Engineer: The target is the ribonuclease P protein component: MLPAANRMRRSDEFARTFRRGTRRGTRRLVVHAATTDAGEPPRVGFVVSKAVGGAVVRNRVKRRLRAVLMHRVTDLLPGTLVVVRALPPSANATSAELERDVDGSLTSLGLRAKVVPAR

The starting binder is: PDDESDEYDEDSIERMLRRLLRRLRRKRRRGRMSRRARRAMRALQRFIDEYFPDGGERFDRHPGDEKLLGDAFDLYLEARRALAE

Predicted starting complex, target first:
């Protein structure tokens, strides 16, 4: 469960993220990111495409993505806004696939330290 | 109205916008809308008609979906301001 301080609740935060943000994604999801006042905690929101499926399927995808972001939010800098948008192929994805998609997208956005390969 | 949701789907976005449109239409019938508020209501109506004609299928598949999502939340904000007048 995301801490309350890290939940994106304001519609103007969603609007800013989509209008002023950059994006990176896979065929299953898109991560949108923007910057706001550095005095604010990082905030995370979710949008699930209608075409993902019925309410049960959409709720499952939301819960899985929220769990993934719960373990990533502490790595985000203050003033960071993130919205994860689930696309139809996410309906059939495993939790591990969704996790890889989010991590890769965050890395591409510069919001996660790159892992240096160990030999 | 509580902006406490940290999640949406296109159904919830559509319901949110349609609810506000219904409320603005009710306010208009009572003769209590400024010109600016009437323009906001019409912009909201056009957006819903264009992007949710059969439950929003276009909304998900449009190139530049982030712009459309931003527009949806901007219309939401403007409609809320118009209701508060």
């Amino acid at each position: 469960m995301l801490p309350a301080a890290n939940r994106m609740r304001r519609s103007d935060e969603f609007a800013r993220t989509f209008r002023r943000g950059t994006r990176r994604g896979t065929r299953r999801l898109v991560v949108h990111a923007a910057t706001t006042d550095a005095g604010e905690p990082p905030r995370v929101g979710f949008v699930v495409s209608k075409a993902v499926g019925g309410a049960v399927v959409r709720n499952r995808v939301k819960r899985r993505l929220r769990a993934v972001l719960m373990h990533r939010v502490t790595d985000l800098l203050p003033g960071t806004l993130v919205v994860v948008r689930a696309l139809p192929p996410s309906a059939n994805a495993t939790s591990a696939e969704l996790e890889r998609d989010v991590d890769g997208s965050l890395t591409s956005l510069g919001l996660r330290a790159k892992v240096v390969p160990a030999r | 109205p509580d902006d406490e949701s940290d999640e949406y789907d296109e159904d919830s976005i559509e319901r949110m916008l349609r609810r506000l449109l219904r409320r603005l239409r009710r306010k208009r019938r009572r003769g209590r809308m400024s010109r600016r508020a009437r323009r906001a209501m019409r912009a909201l109506q056009r957006f819903i008609d264009e992007y949710f004609p059969d439950g929003g299928e276009r909304f998900d598949r449009h190139p530049g979906d982030e712009k459309l999502l931003g527009d949806a939340f901007d219309l939401y904000l403007e409609a809320r301001r118009a209701l508060a007048e």

Analyst: All structures and binding effects here are computed predictions, not measurements.

Engineer: Should G55E be avoided?

Analyst: Yes, predicted binding drops, so the start remains the running best. Neither glycine nor glutamate at this binder loop position gives a reliable pose, so contacts cannot explain why.

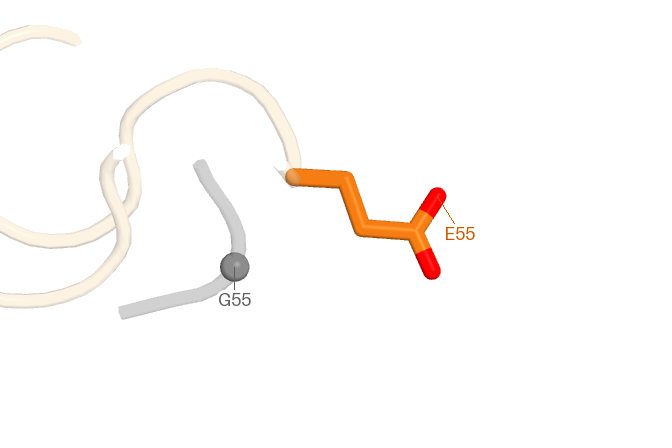
G55E, with the old binder overlaid on the new pose, old side chain gray and new orange; target residues, blue elsewhere, are too distant to draw. In every panel, a dashed line is a polar contact in that particular model; the discussion ignores those that don't recur across predictions.

Engineer: Tell me if E4L compromises binding.

Analyst: It doesn't; it strengthens predicted binding and becomes the running best. The previously uncertain binder now settles into place. Its loop residue L4 hydrogen-bonds through the backbone to target R9 and lies against R9, R10, S11 and F14. Leucine's nonpolar surface may help seat the loop.

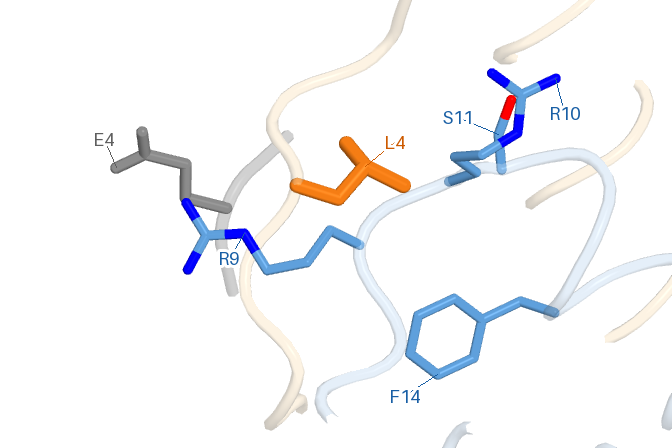
E4L beside target R9, R10, S11 and F14.

Engineer: Comment on whether Y8A favours or disfavours binding to the target.

Analyst: It disfavours predicted binding and is dropped. In the binder's loop, Y8 rests against target F14 and forms backbone hydrogen bonds with F46 and V48. With alanine the pose becomes uncertain, suggesting that the ring supports this pairing.

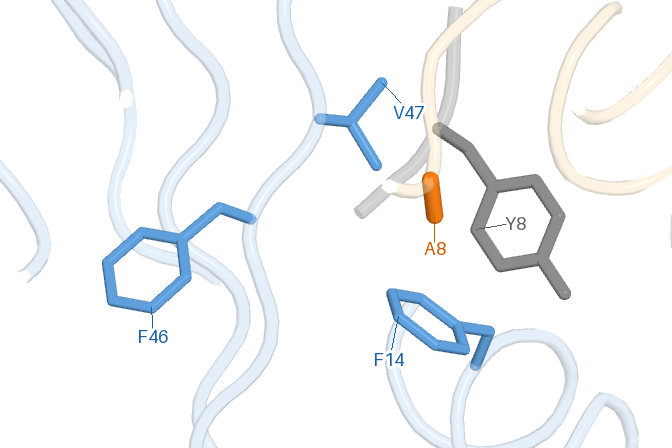
Y8A beside target F14, F46 and V47.

Engineer: Should Y76S be avoided?

Analyst: Not necessarily; it's predicted to be neutral, and isn't kept. On binder helix 4, serine replaces tyrosine's contact with target S11 with a hydrogen bond. Binder D60 gains links to target S49 and R85, perhaps offset by binder D2 losing target R10 and S11.

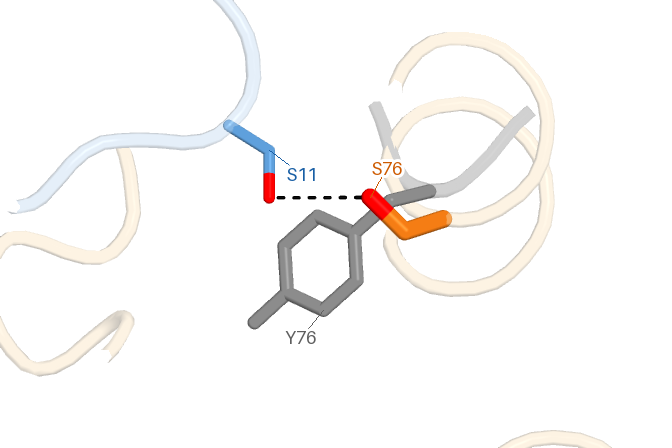
Y76S beside target S11.

Engineer: Tell me if E66D/L77A compromises binding.

Analyst: No, modelled binding is intact, and the running best stands. On helix 4, the shorter D66 loses target F18 but keeps H32 and the R23 salt bridge, adding another to R85. Binder position 77 stays marginal, while binder D6 loses its bridge to target R66.

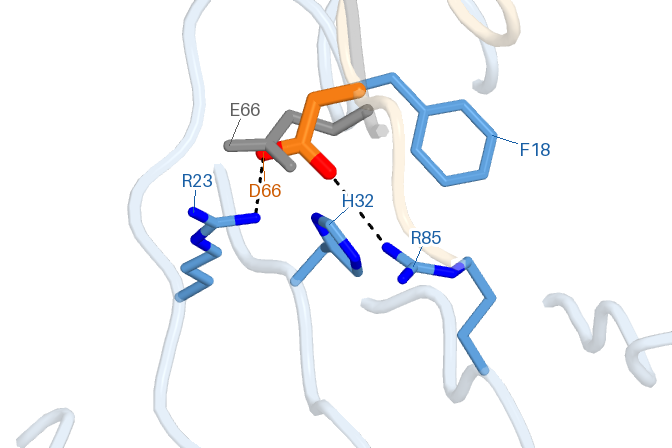
E66D beside target F18, R23, H32 and R85.

Engineer: Does L4W/G70E favour or disfavour binding?

Analyst: It disfavours predicted binding, so neither replacement stays. Binder L4 lies along target R9 to S11, and G70 on helix 4 skims target A15, F18 and R19. The variant has no dependable placement; either larger side chain could crowd the interface.

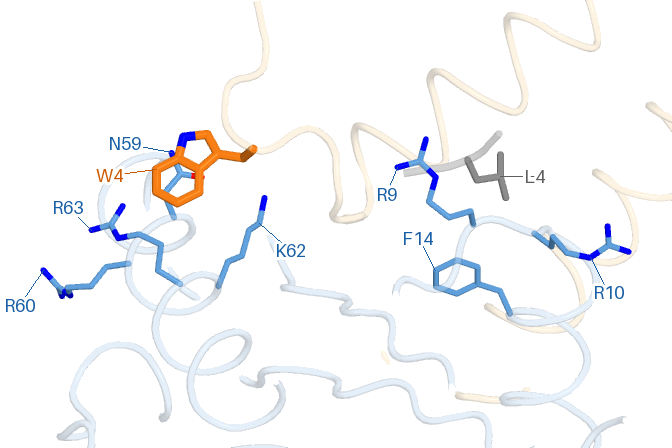
L4W overlaid on the earlier pose, near target residues including R9, R10, F14 and K62.

Engineer: Should E66L be avoided?

Analyst: Yes, computed binding drops, so E66 stays. This glutamate contacts target F18 and H32 and forms a salt bridge with R23, whereas leucine leaves the pose unresolved. Since aspartate is tolerated, the negative charge probably matters.

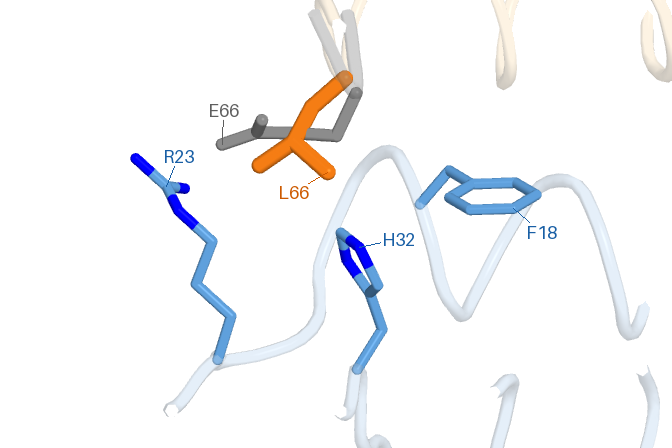
E66L beside target F18, R23 and H32.

Engineer: Tell me if D3I/F73L compromises binding.

Analyst: Yes, predicted binding is severely compromised, and the pair is discarded. Binder loop residue D3 pairs with target R9, while F73 on helix 4 nestles among target S11, F14, A15 and F18. Removing both charge and ring leaves no reliable pose, and their effects can't be separated.

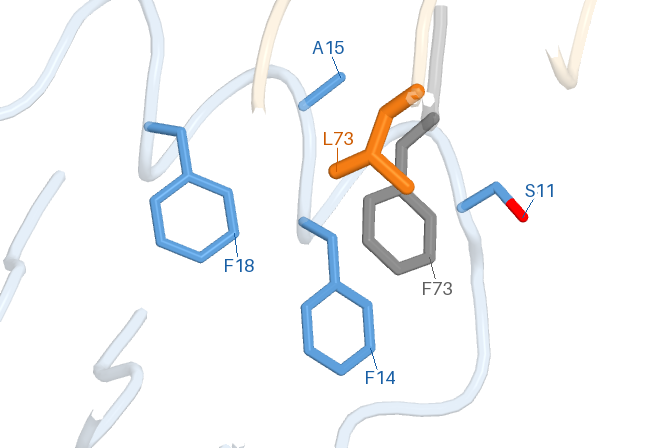
F73L beside target S11, F14, A15 and F18.

Engineer: Comment on whether G70W favours or disfavours binding.

Analyst: It strongly disfavours predicted binding, so glycine stays. Binder G70 only grazes target A15, F18 and R19, yet tryptophan makes the placement uncertain. The helix may pass too close to the target to fit a bulky side chain.

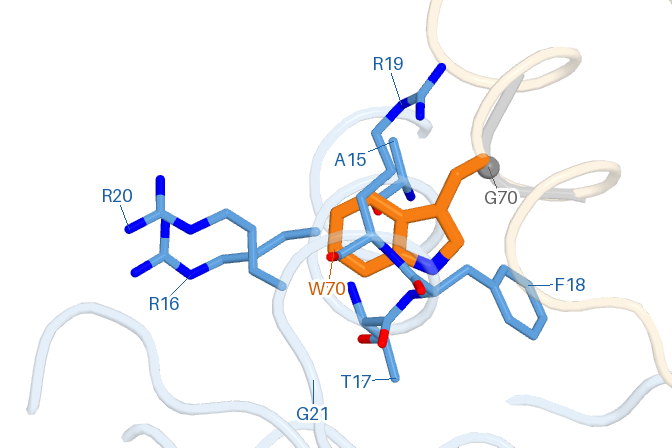
G70W overlaid on the earlier pose, near target A15 through G21.

Engineer: Should D74A/L77A be avoided?

Analyst: No, it greatly boosts predicted binding and joins E4L in the running best. On helix 4, position 74 gives up its salt bridge to target R19 but stays against it, while position 77 still brushes target S11 and D12. These contacts don't explain the gain. Small, helix-favouring alanines may seat the helix better, though neither earns sole credit.

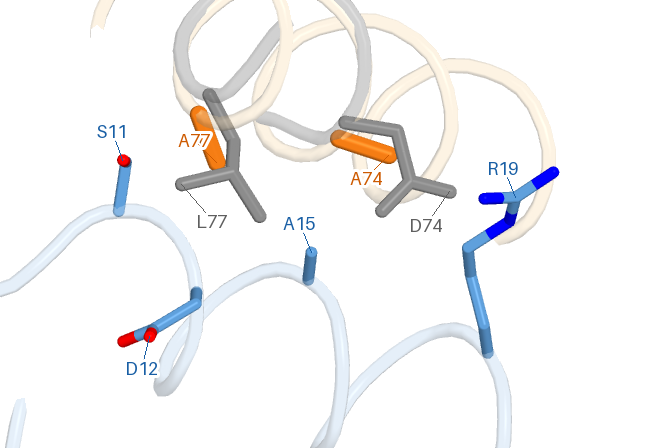
D74A/L77A beside target S11, D12, A15 and R19.

Engineer: Tell me if E10Y/A74V compromises binding.

Analyst: Yes, modelled binding is compromised, and neither is kept. On binder helix 1, Y10 contacts target V47 and S49 but lacks glutamate's hydrogen bonds to S49 and the K50 backbone. Binder V74 still meets target R19. The lost bonds or valine's poorer fit in helices may outweigh gains elsewhere.

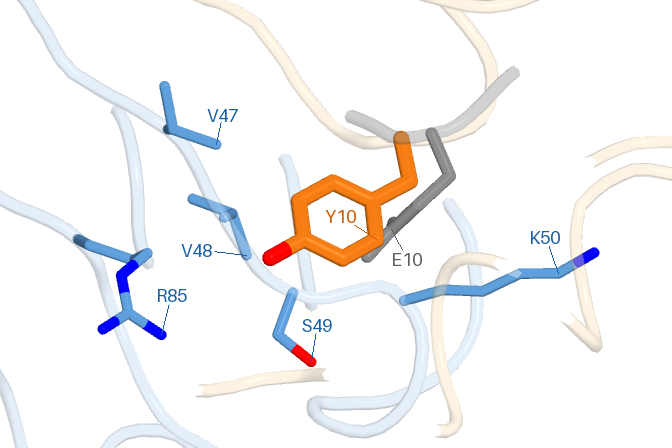
E10Y beside target V47, V48, S49, K50 and R85.

Engineer: Does D60S favour or disfavour binding?

Analyst: It does neither in the predictions, so D60 stays. Serine on binder helix 3 loses the salt bridge to target K50 and finds no lasting partner, suggesting that this bridge is dispensable.

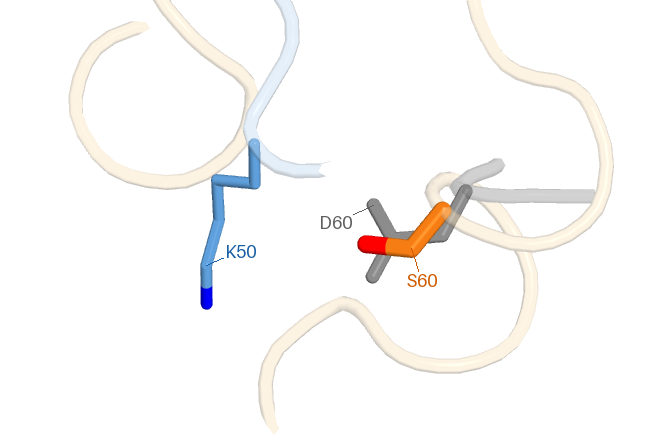
D60S beside target K50.

Engineer: Should Y76A be avoided?

Analyst: No, it boosts predicted binding and enters the running best. Alanine retains only a light touch on target S11, which gains a hydrogen bond from binder R80 and loses contact with binder L4. Serine is neutral here in an earlier background, so alanine's helix preference may matter beyond its small size.

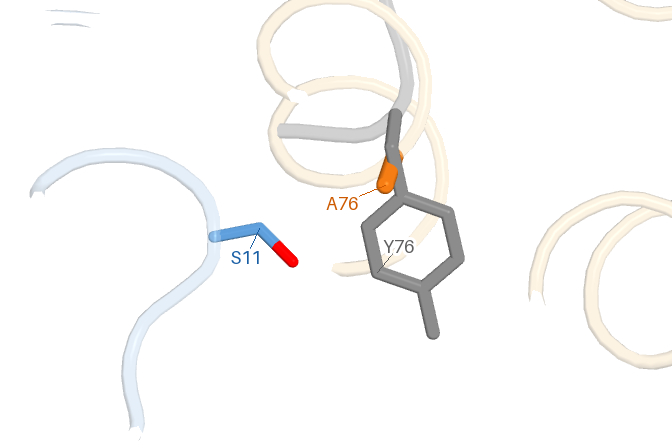
Y76A beside target S11.

Engineer: Tell me if G70D compromises binding.

Analyst: Yes, computed binding falls sharply, and G70 stays. Aspartate gives no trustworthy pose, despite the positive charge of nearby target R19. As with tryptophan, lack of room beside target A15 and F18 is a plausible cause.

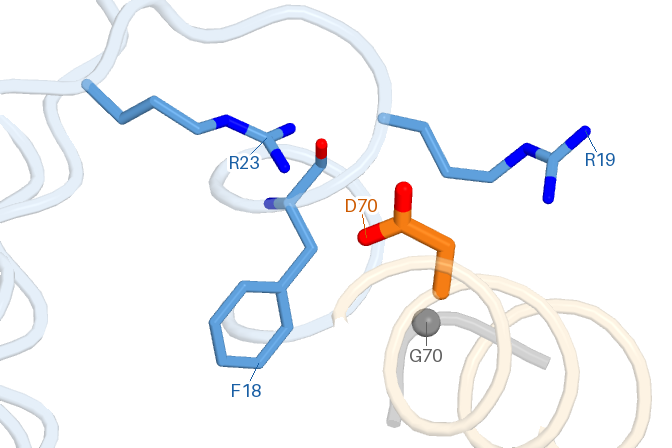
G70D beside target F18, R19 and R23.

Engineer: Comment on whether F73M favours or disfavours binding.

Analyst: It strongly disfavours predicted binding and is dropped. Methionine keeps target S11, F14 and A15 but loses F18, and binder G64 loses its backbone hydrogen bond to target R85. A flexible chain seems a poor substitute for a ring meeting two target phenylalanines.

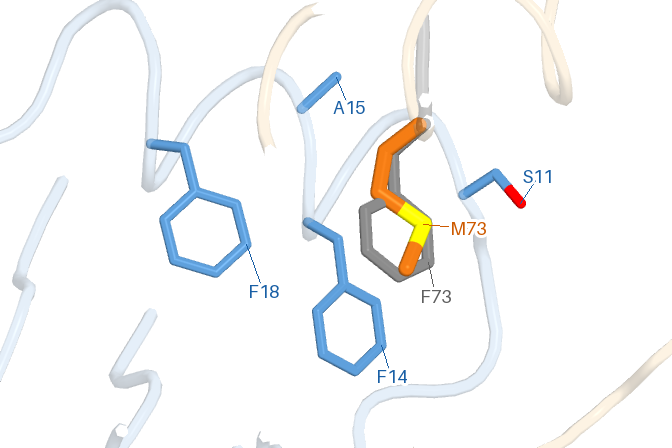
F73M beside target S11, F14, A15 and F18.

Engineer: Should D71E/R80F be avoided?

Analyst: Not necessarily; it's predicted to be neutral, leaving the running best unchanged. On helix 4, E71 trades a salt bridge with target R19 for a glancing contact, and F80 leans on target S11 instead of hydrogen-bonding to it. New S11 contacts from binder L4 and A77 may compensate.

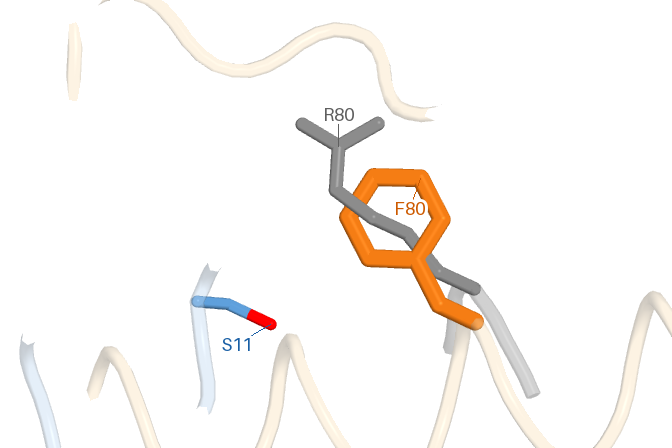
R80F beside target S11.

Engineer: Tell me if E7W/L69Y compromises binding.

Analyst: No, expected binding is intact, though the pair isn't adopted. In the binder's loop, W7 keeps target F46 and K62, adds V48 and loses the R66 salt bridge. On helix 4, Y69 keeps target F18 and V47 and adds R85. Extra packing may balance the lost charge pair.

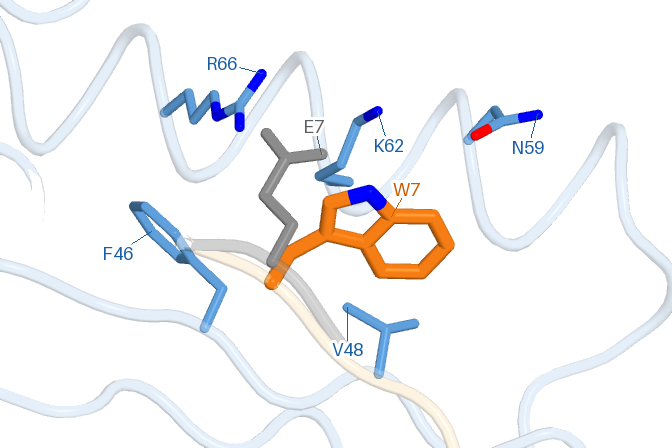
E7W beside target F46, V48, N59, K62 and R66.

Engineer: Does D11E/F73W favour or disfavour binding?

Analyst: It disfavours predicted binding and is set aside. On binder helix 1, E11 preserves the salt bridge to target K50. Binder W73 keeps phenylalanine's partners and adds target V47, but binder L4 loses its packing against target R9. The larger ring may shift the fit, although neither replacement is isolated.

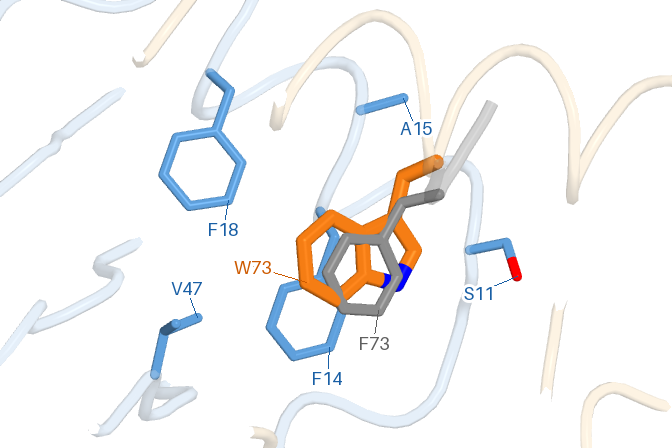
F73W beside target S11, F14, A15, F18 and V47.

Engineer: Should Y8L be avoided?

Analyst: Yes, predicted binding drops, so Y8 stays. Leucine preserves the contact with target F14 and the backbone bonds to F46 and V48, so local contacts don't explain it. Elsewhere some contacts form, but binder D6 loses target M8 and binder E10 loses its hydrogen bond to target S49. Tyrosine may position the loop better than leucine or alanine.

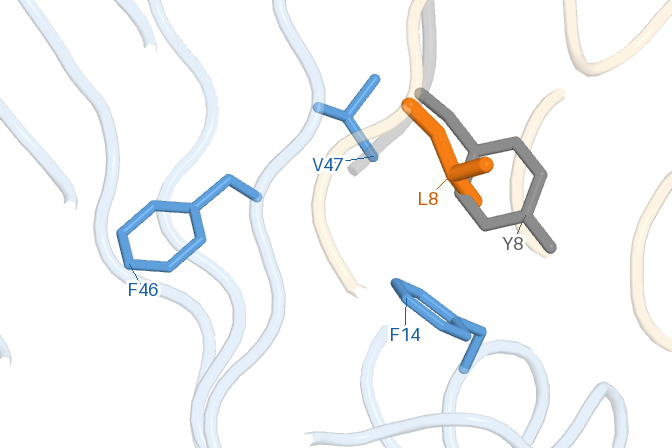
Y8L beside target F14, F46 and V47.

Engineer: Which variant is best overall?

Analyst: E4L/D74A/Y76A/L77A, with a confidently modelled interface and far better predicted binding than the start: PDDLSDEYDEDSIERMLRRLLRRLRRKRRRGRMSRRARRAMRALQRFIDEYFPDGGERFDRHPGDEKLLGDAFALAAEARRALAE

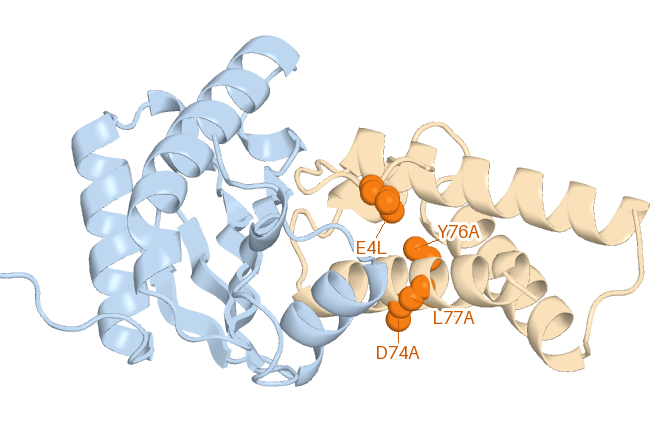
The final complex, with the target pale blue, the binder pale orange and side chains differing from the start as orange spheres.

Engineer: What does this target want from a binder?

Analyst: The predictions favour a loop and a helix sharing a nonpolar patch, with acidic residues meeting the surrounding positive charges. In the binder's loop, leucine suits position 4 and tyrosine position 8, whose backbone pairs with target F46 and V48. Just beyond, binder E10 and D11 engage target K50. Helix 4 does best with phenylalanine at 73 against target F14 and F18, an acid at 66 facing target R23, glycine at 70, alanine at 76, and alanines together at 74 and 77.

They disfavour adding a bulky or acidic side chain at binder position 70, removing the ring at 8 or 73, and putting leucine in place of the acid at 66. The salt bridges from binder positions 60 and 74 appear expendable, so close fit seems to matter more than pairing every charge.